# Mutating a nanobody against a LuxR-type protein

The target is an HTH luxR-type domain-containing protein from Pseudomonas.

Target sequence: MYTASPTLLQPKTLPAKPHGYADTPHIPPKLSAKEQQILKWCAIGKSSWEIGRILNCSEAGVNYHFCNIRRKFGVSSRWLALVKALEMGIIHLEREAELHLSAGQKTR

Starting nanobody, numbered sequentially along the chain: QVQLVETGGGLVQPGGSLRLSCTASGFTVSSYIMTWYRQAPGKQRELVAVIQKRGDNTNYTDSVRGRFTISRDNTKNMVYLQMNSLKPEDTAVYYCNVPELKSWGQGTQVTVSS

Backbone model:
Amino acid sequence: MYTASPTLLQPKTLPAKPHGYADTPHIPPKLSAKEQQILKWCAIGKSSWEIGRILNCSEAGVNYHFCNIRRKFGVSSRWLALVKALEMGIIHLEREAELHLSAGQKTR
Amino acid sequence: QVQLVETGGGLVQPGGSLRLSCTASGFTVSSYIMTWYRQAPGKQRELVAVIQKRGDNTNYTDSVRGRFTISRDNTKNMVYLQMNSLKPEDTAVYYCNVPELKSWGQGTQVTVSS
Repeated sequence: MYTASPTLLQPKTLPAKPHGYADTPHIPPKLSAKEQQILKWCAIGKSSWEIGRILNCSEAGVNYHFCNIRRKFGVSSRWLALVKALEMGIIHLEREAELHLSAGQKTR
Repeated sequence: QVQLVETGGGLVQPGGSLRLSCTASGFTVSSYIMTWYRQAPGKQRELVAVIQKRGDNTNYTDSVRGRFTISRDNTKNMVYLQMNSLKPEDTAVYYCNVPELKSWGQGTQVTVSS
């Protein structure tokens, strides 16, 4: 009666990533649901003011969330954070109508 | 199906200019966020410029801000990178990329010799 040691399977390859991303060990940052929604509206081209109107919060509140998003990705701009989030599959581009349905079901 | 082809690279003196072109097929450039990256020898690829799918919202890494301009021509389904006031540190292979489609071109070499 012998038990064999577990065999460790190792992933062989990780995709190359552009220089300037955070020093994470290829683990994507975890974004809150609010942070993901804000990035999705940013991807459509909405400003912080417009996002605040859509999500029923202040422009300053939206900017605060972008600050946290930038920090989580280790980047200096929301555009760099947006590109990294798309590449990592954290968010996907949605049609504006579909995103409104998701946002419109939040509190007023 | 999705294909990106970069052209316009070359050898240029410091202070010179080049315009890179990215020809896209299999998708409409106006429907996606488009980017330019570069990779210098021995370095990781870095994001250079981004253009939103709507309007003229663009952004740049700090080292090129004010010198490089990303633009697109929706009628030709092309994206451009106008590079002015080139410096030796801009020497790299430049890539056009569509992040959501995980699609890359083969790149075009830019060499700025001092």

Every structure and every effect on binding here is a computed prediction, not a measurement.

## 1. What do Ile33 to Tyr and Arg54 to Leu do for the binder?

Ile33, in CDR1, rests against the target's Ala43 and Leu82. Arg54, in CDR2, lies near the like-charged target Lys46.

The variant ranks lower than the starting design and cannot be placed reliably. Tyrosine may be too bulky, but the two effects cannot be separated.

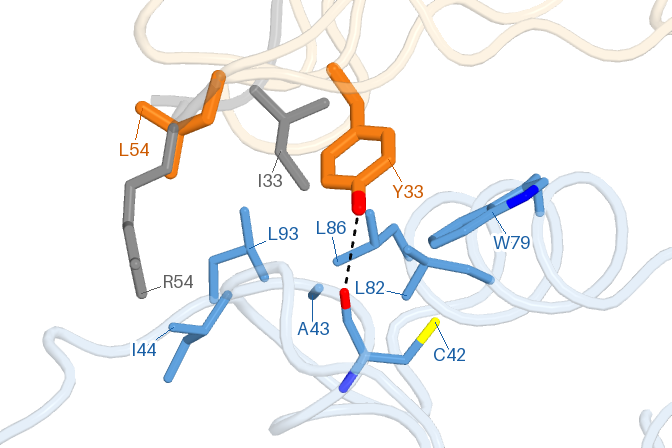
Ile33 to Tyr and Arg54 to Leu, with old side chains gray, new ones orange, and target residues including Ala43 and Leu82 blue. In every panel, a dashed line is a polar contact in that particular model; a bond that most other predictions lack is treated as absent in the text.

## 2. How do Thr35 to Phe and Gln52 to Met fare?

Thr35 (CDR1) touches target Val83. Gln52 (CDR2) meets target Trp79 and hydrogen-bonds to the Cys42 backbone.

This is a poorer predicted binder than the start. Its placement is uncertain, so crowding by phenylalanine is only a guess.

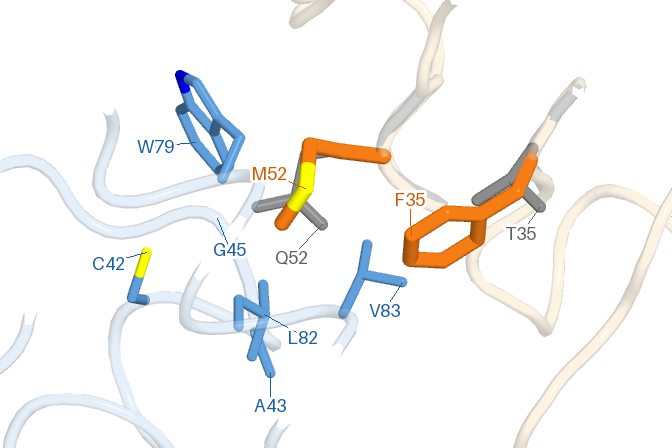
Thr35 to Phe and Gln52 to Met, overlaid on the earlier pose, near target Cys42, Trp79 and Val83.

## 3. What follows from Lys53 to Ile?

Lys53, in CDR2, only grazes the target's Ala43, Ile44 and Glu94.

The mutant ranks far higher and becomes the current lead. The binder repositions, with Ile53 against target Ile44 and Leu93 and its backbone hydrogen-bonded to that of Ala43. Binder Ser31 and Tyr32 also reach target Arg95. This nonpolar patch probably suits a hydrophobic side chain better than a charged one.

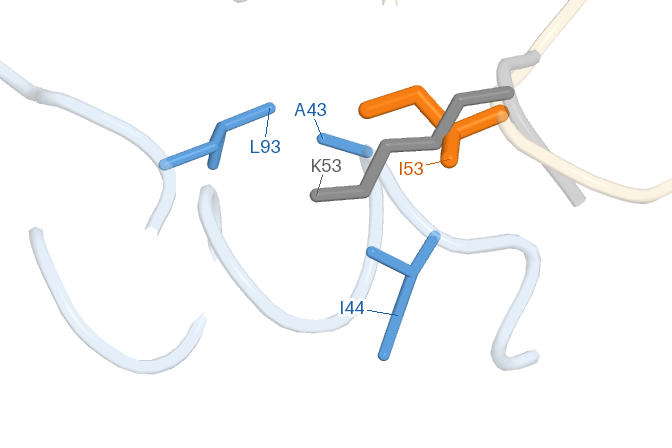
Lys53 to Ile in the new pose, beside target Ala43, Ile44 and Leu93.

## 4. What about Thr58 to Ile with Pro99 to Asn?

Thr58 (CDR2) has no lasting target contact, while Pro99 (CDR3) leans on target Val83.

By the score, the pair is far inferior to the current lead. No reliable pose emerges, though polar asparagine may suit the valine surface poorly.

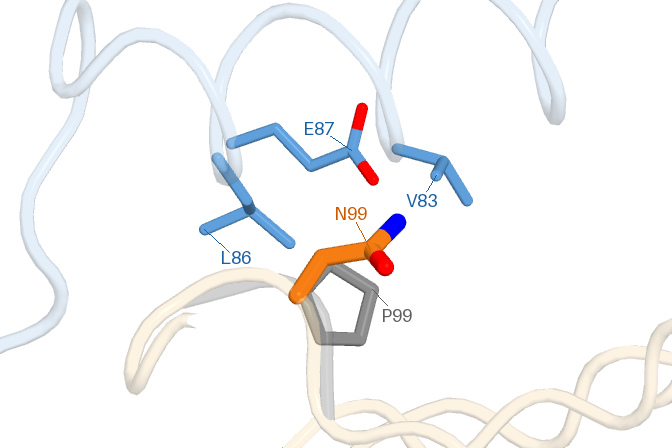
Pro99 to Asn, overlaid on the earlier pose, near target Val83, Leu86 and Glu87.

## 5. How do Thr58 to Ser and Pro99 to Ser compare?

Again, only the proline has a steady partner, target Val83.

This step ranks lower than the current lead. Ser58 stays out of contact, and Ser99 meets target Glu87 as the binder shifts. Polarity at position 99 may be the cost, although neither mutation is tested alone.

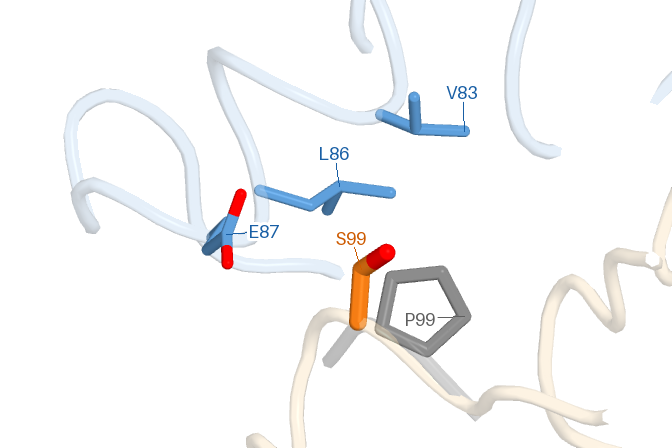
Pro99 to Ser beside target Val83, Leu86 and Glu87.

## 6. What does Glu100 to Tyr do?

Glu100, in CDR3, touches target Leu86, hydrogen-bonds to His92 and the Leu93 backbone, and forms a salt bridge with Arg95.

The result is a far poorer predicted binder. Tyr100 lies against target Leu86, His92 and Leu93 without those polar bonds, and binder Ile53 loses its backbone bond. Ring packing apparently cannot replace the carboxylate's interactions.

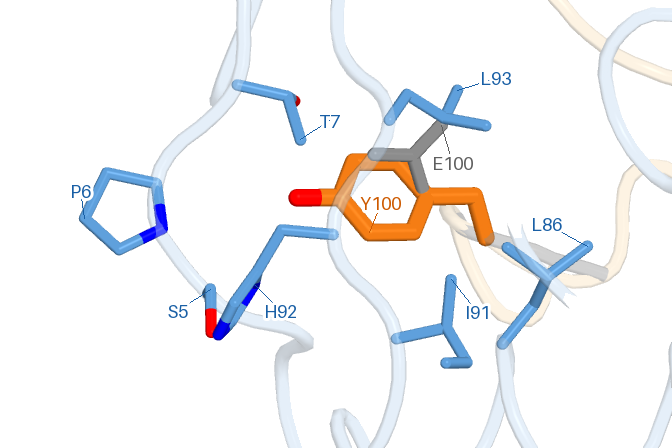
Glu100 to Tyr in the new pose, near target Leu86, His92 and Leu93.

## 7. How does Asn59 to Asp turn out?

Asn59, in CDR2, sits against target Trp79.

The mutant ranks lower. Asp59 keeps that contact and hydrogen-bonds to target Ser77, but the binder moves, and its Gln52 and Ile53 lose their bonds to the target backbone. The new bond seems not to repay those losses.

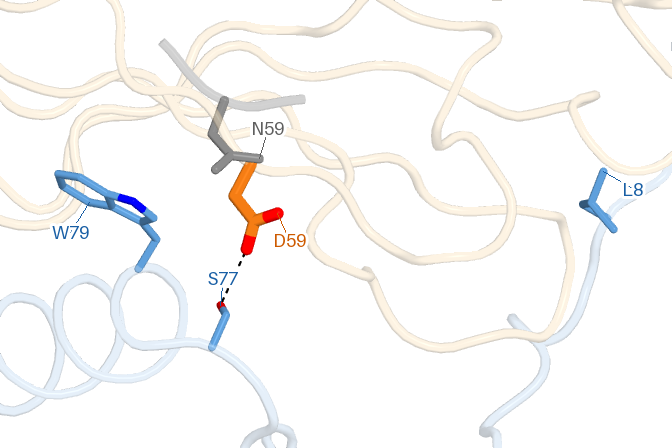
Asn59 to Asp beside target Ser77 and Trp79.

## 8. What comes of Ile33 to Leu, Gln52 to Ser and Asn57 to Ser?

Ile33 touches target Ala43, Leu82 and Leu86. Gln52 engages target Cys42 and Trp79, and Asn57 (CDR2) skims target Gly45.

The trio is superior by the score and becomes the current lead. Leu33 adds target Trp79 and Ser57 settles on Gly45, while Ser52 gives up the Cys42 bond. Binder Arg54 gains a backbone hydrogen bond with target Ile44. Smaller side chains may let CDR2 approach more closely, but no single mutation can be credited.

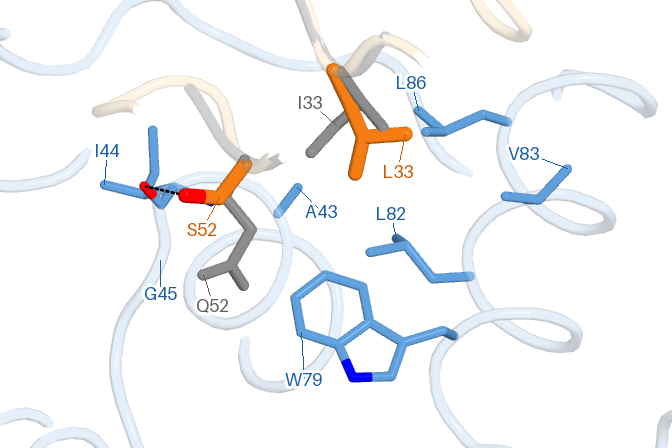
Ile33 to Leu and Gln52 to Ser in the new pose, near target Ala43, Trp79 and Leu82.

## 9. What about Ser57 to Asp, Pro99 to Arg and Lys102 to Arg?

Ser57 contacts target Gly45, Pro99 covers target Val83 and Leu86, and Lys102 (CDR3) brushes target Glu87.

Together they rank far lower. Asp57 stays on Gly45, Arg99 trades Val83 for Glu87, and Arg102 finds no steady partner. A long, charged residue at 99 may unsettle CDR3.

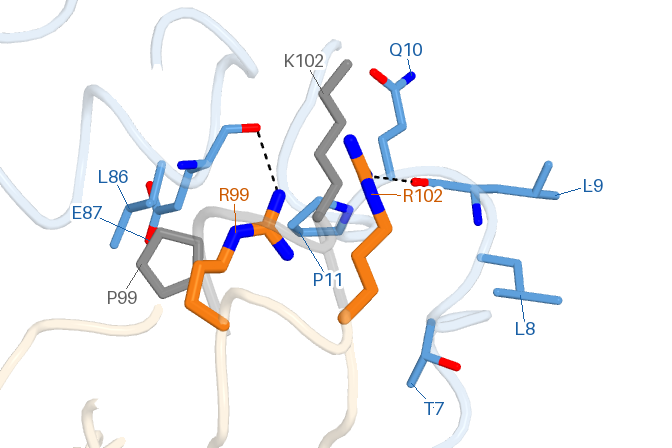
Pro99 to Arg and Lys102 to Arg, with target Leu86, Glu87 and Thr7 through Pro11.

## 10. How do Ser31 to Arg and Ile53 to Val fare?

Ser31 (CDR1) makes a backbone hydrogen bond to target Arg95. Ile53 touches target Ala43, Ile44 and Leu93.

The ranking is about the same, so the current lead stays. Arg31 loses that bond, and Val53 loses Leu93 but keeps its backbone bond to Ala43. Valine seems to preserve the essential fit.

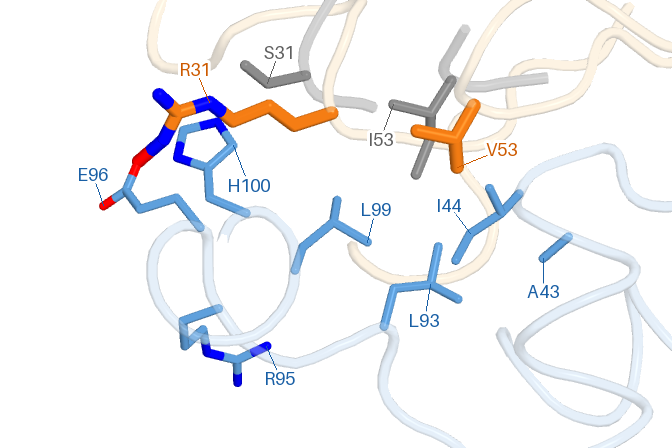
Ser31 to Arg and Ile53 to Val, with target Ala43, Ile44, Leu93 and Arg95.

## 11. What does Asp56 to Glu do?

Asp56, in CDR2, only brushes target Ile44 and Gly45.

The variant is roughly level by the score and is not kept. Glu56 has no lasting contact, which may explain the indifference, although binder Arg54 does let go of target Ile44.

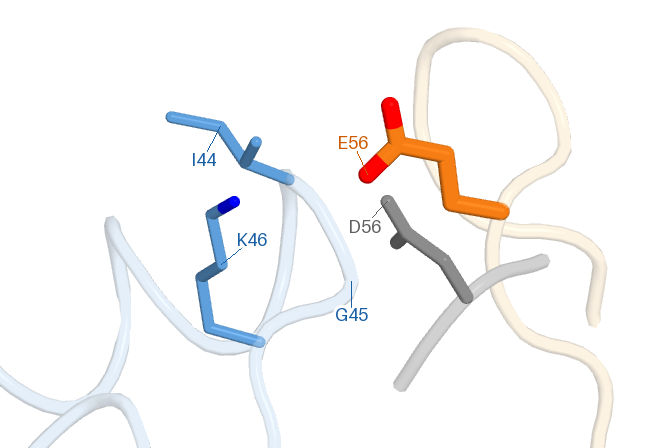
Asp56 to Glu near target Ile44, Gly45 and Lys46.

## 12. What follows from Ile53 to Met with Glu100 to Trp?

Ile53 occupies the target's Ala43, Ile44 and Leu93 patch. Glu100 bonds to target His92, Leu93 and Arg95.

This makes a far poorer predicted binder. Met53 retains isoleucine's contacts, whereas Trp100 holds none steadily, so losing glutamate is the likelier cause.

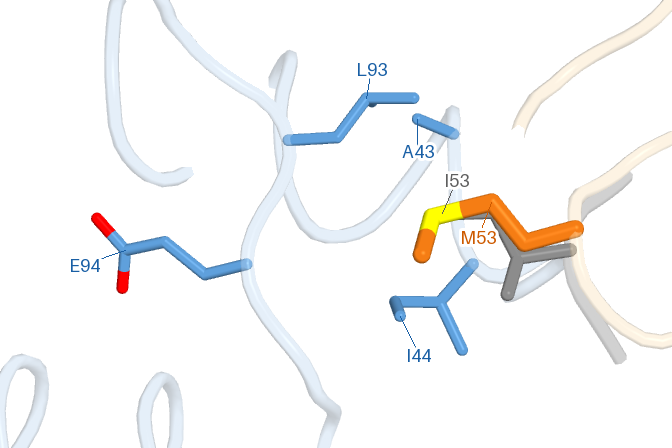
Ile53 to Met beside target Ala43, Ile44 and Leu93.

## 13. What about Ile53 to Phe, Asn59 to Met and Glu100 to Ile?

Ile53 and Glu100 start with those same partners, and Asn59 rests on target Trp79.

The design ranks far lower. With no dependable pose, contacts cannot explain why, though isoleucine cannot form glutamate's side-chain bonds.

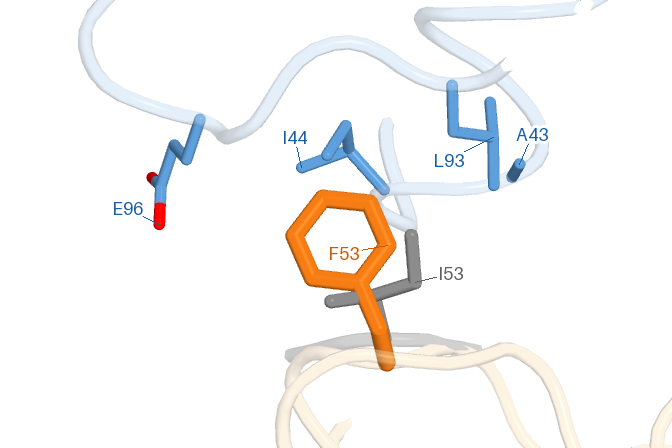
Ile53 to Phe, overlaid on the earlier pose, near target Ala43, Ile44 and Leu93.

## 14. How do Leu33 to Ile and Pro99 to Leu turn out?

Leu33 spans target Ala43, Trp79, Leu82 and Leu86. Pro99 lies on target Val83 and Leu86.

The pair is far inferior by the score. Ile33 loses Trp79 and Leu82, and Leu99 exchanges Leu86 for Glu87. Both remain hydrophobic, which suggests that shape matters too.

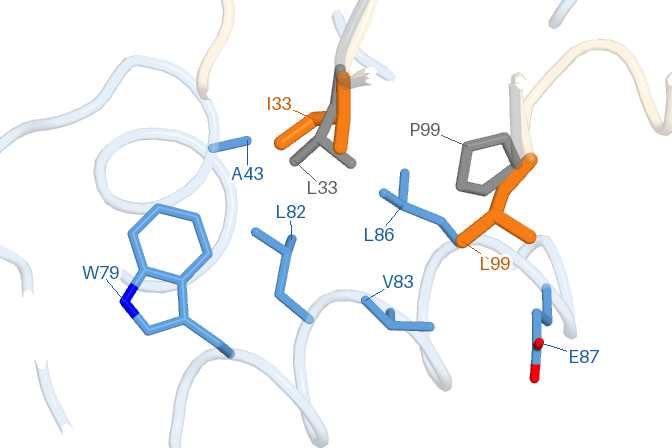
Leu33 to Ile and Pro99 to Leu in the new pose, near target Trp79, Leu82, Val83 and Leu86.

## 15. What comes of Ile53 to Asp with Pro99 to Leu?

Ile53 meets target Ala43, Ile44 and Leu93, while Pro99 meets target Val83 and Leu86.

This step ranks far lower. Asp53 keeps only Ile44 and loses its backbone bond, while Leu99 adds target Glu87. A charge on the nonpolar patch is probably costly, but the leucine may contribute.

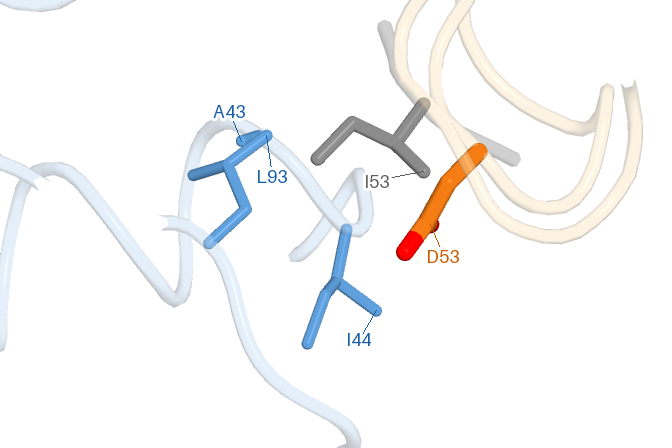
Ile53 to Asp beside target Ala43, Ile44 and Leu93.

## 16. How do Asp56 to Asn and Asn59 to Trp fare?

Asp56 hardly reaches target Ile44 and Gly45, and Asn59 touches target Trp79.

A better predicted binder results, and it becomes the current lead. Asn56 hydrogen-bonds to the Gly45 backbone, Trp59 covers target Trp79 and Leu80, and framework Tyr37 bonds to target Glu87. Broader hydrophobic packing and the added hydrogen bonds could both help.

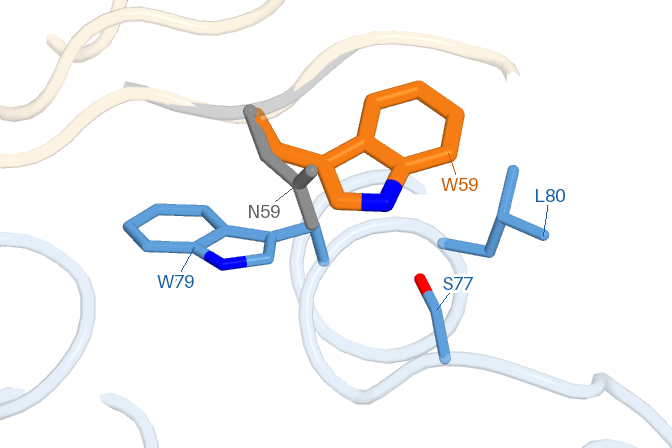
Asn59 to Trp in the new pose, beside target Ser77, Trp79 and Leu80.

## 17. What does Val50 to Met do?

Val50, in CDR2, rests against target Trp79.

The mutation is inferior by the score. Met50 still touches Trp79, but binder Leu33 no longer does, so the longer chain may disturb neighboring packing.

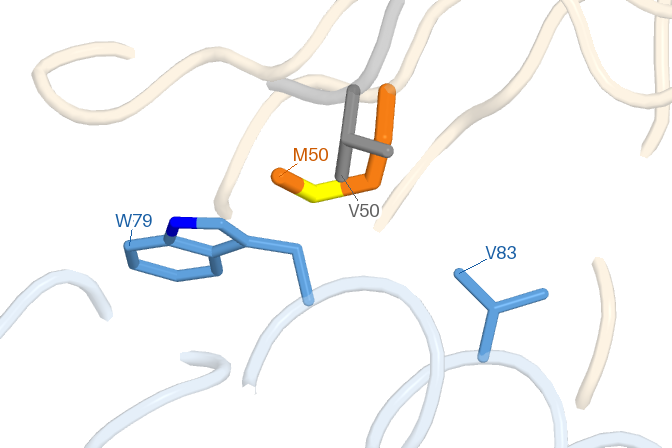
Val50 to Met near target Trp79 and Val83.

## 18. What follows from Pro99 to Ala?

Pro99 still contacts target Val83 and Leu86.

The variant ranks about the same and is not carried forward. Ala99 touches target Glu87 instead, suggesting that proline's contacts are dispensable if its replacement is small and nonpolar.

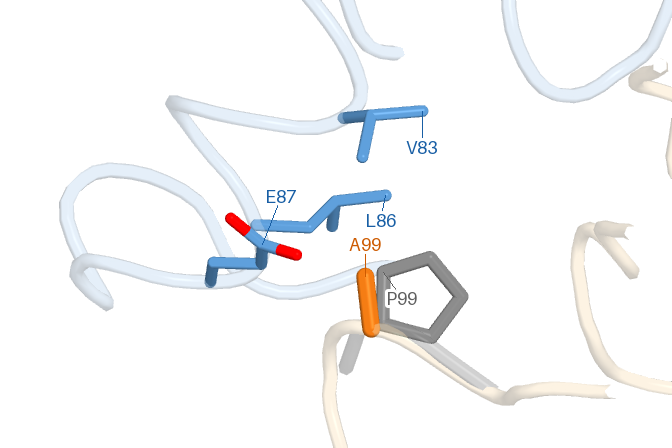
Pro99 to Ala in the new pose, near target Val83, Leu86 and Glu87.

## Which design is best overall?

The design from step 16 ranks far higher than the start and has a confidently predicted interface. It carries Lys53 to Ile, Ile33 to Leu, Gln52 to Ser, Asn57 to Ser, Asp56 to Asn and Asn59 to Trp.

Final sequence: QVQLVETGGGLVQPGGSLRLSCTASGFTVSSYLMTWYRQAPGKQRELVAVISIRGNSTWYTDSVRGRFTISRDNTKNMVYLQMNSLKPEDTAVYYCNVPELKSWGQGTQVTVSS

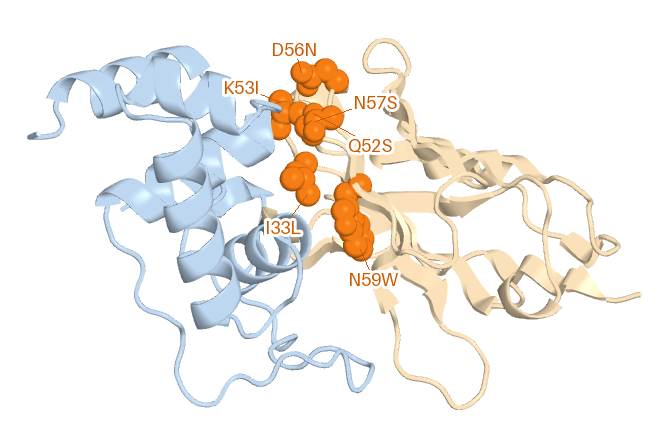
The final complex, with the target pale blue, the binder pale orange and side chains that differ from the start as orange spheres.

## What does this target want from a binder?

The predictions favor a branched hydrophobic residue at binder position 53, facing target Ala43, Ile44 and Leu93. Around it, Ile53, Arg54 and Asn56 hydrogen-bond to the target backbone from Ala43 to Gly45, with small serines at 52 and 57.

On the target helix running from Trp79 to Glu87, they favor nonpolar packing by binder Leu33, Leu47, Val50 and Trp59, edged by Tyr37's hydrogen bond. Leu33, Trp59, Asn56 and the serines are supported only in combination. In CDR3, they favor proline or alanine at 99, and glutamate at 100 to bond with the target's Leu93 backbone.

The predictions disfavor charge at binder position 53, aspartate at 59, methionine at 50, and aromatic or hydrophobic replacements for Glu100. Larger or polar residues at 99 also look risky, though each is tried only alongside other mutations.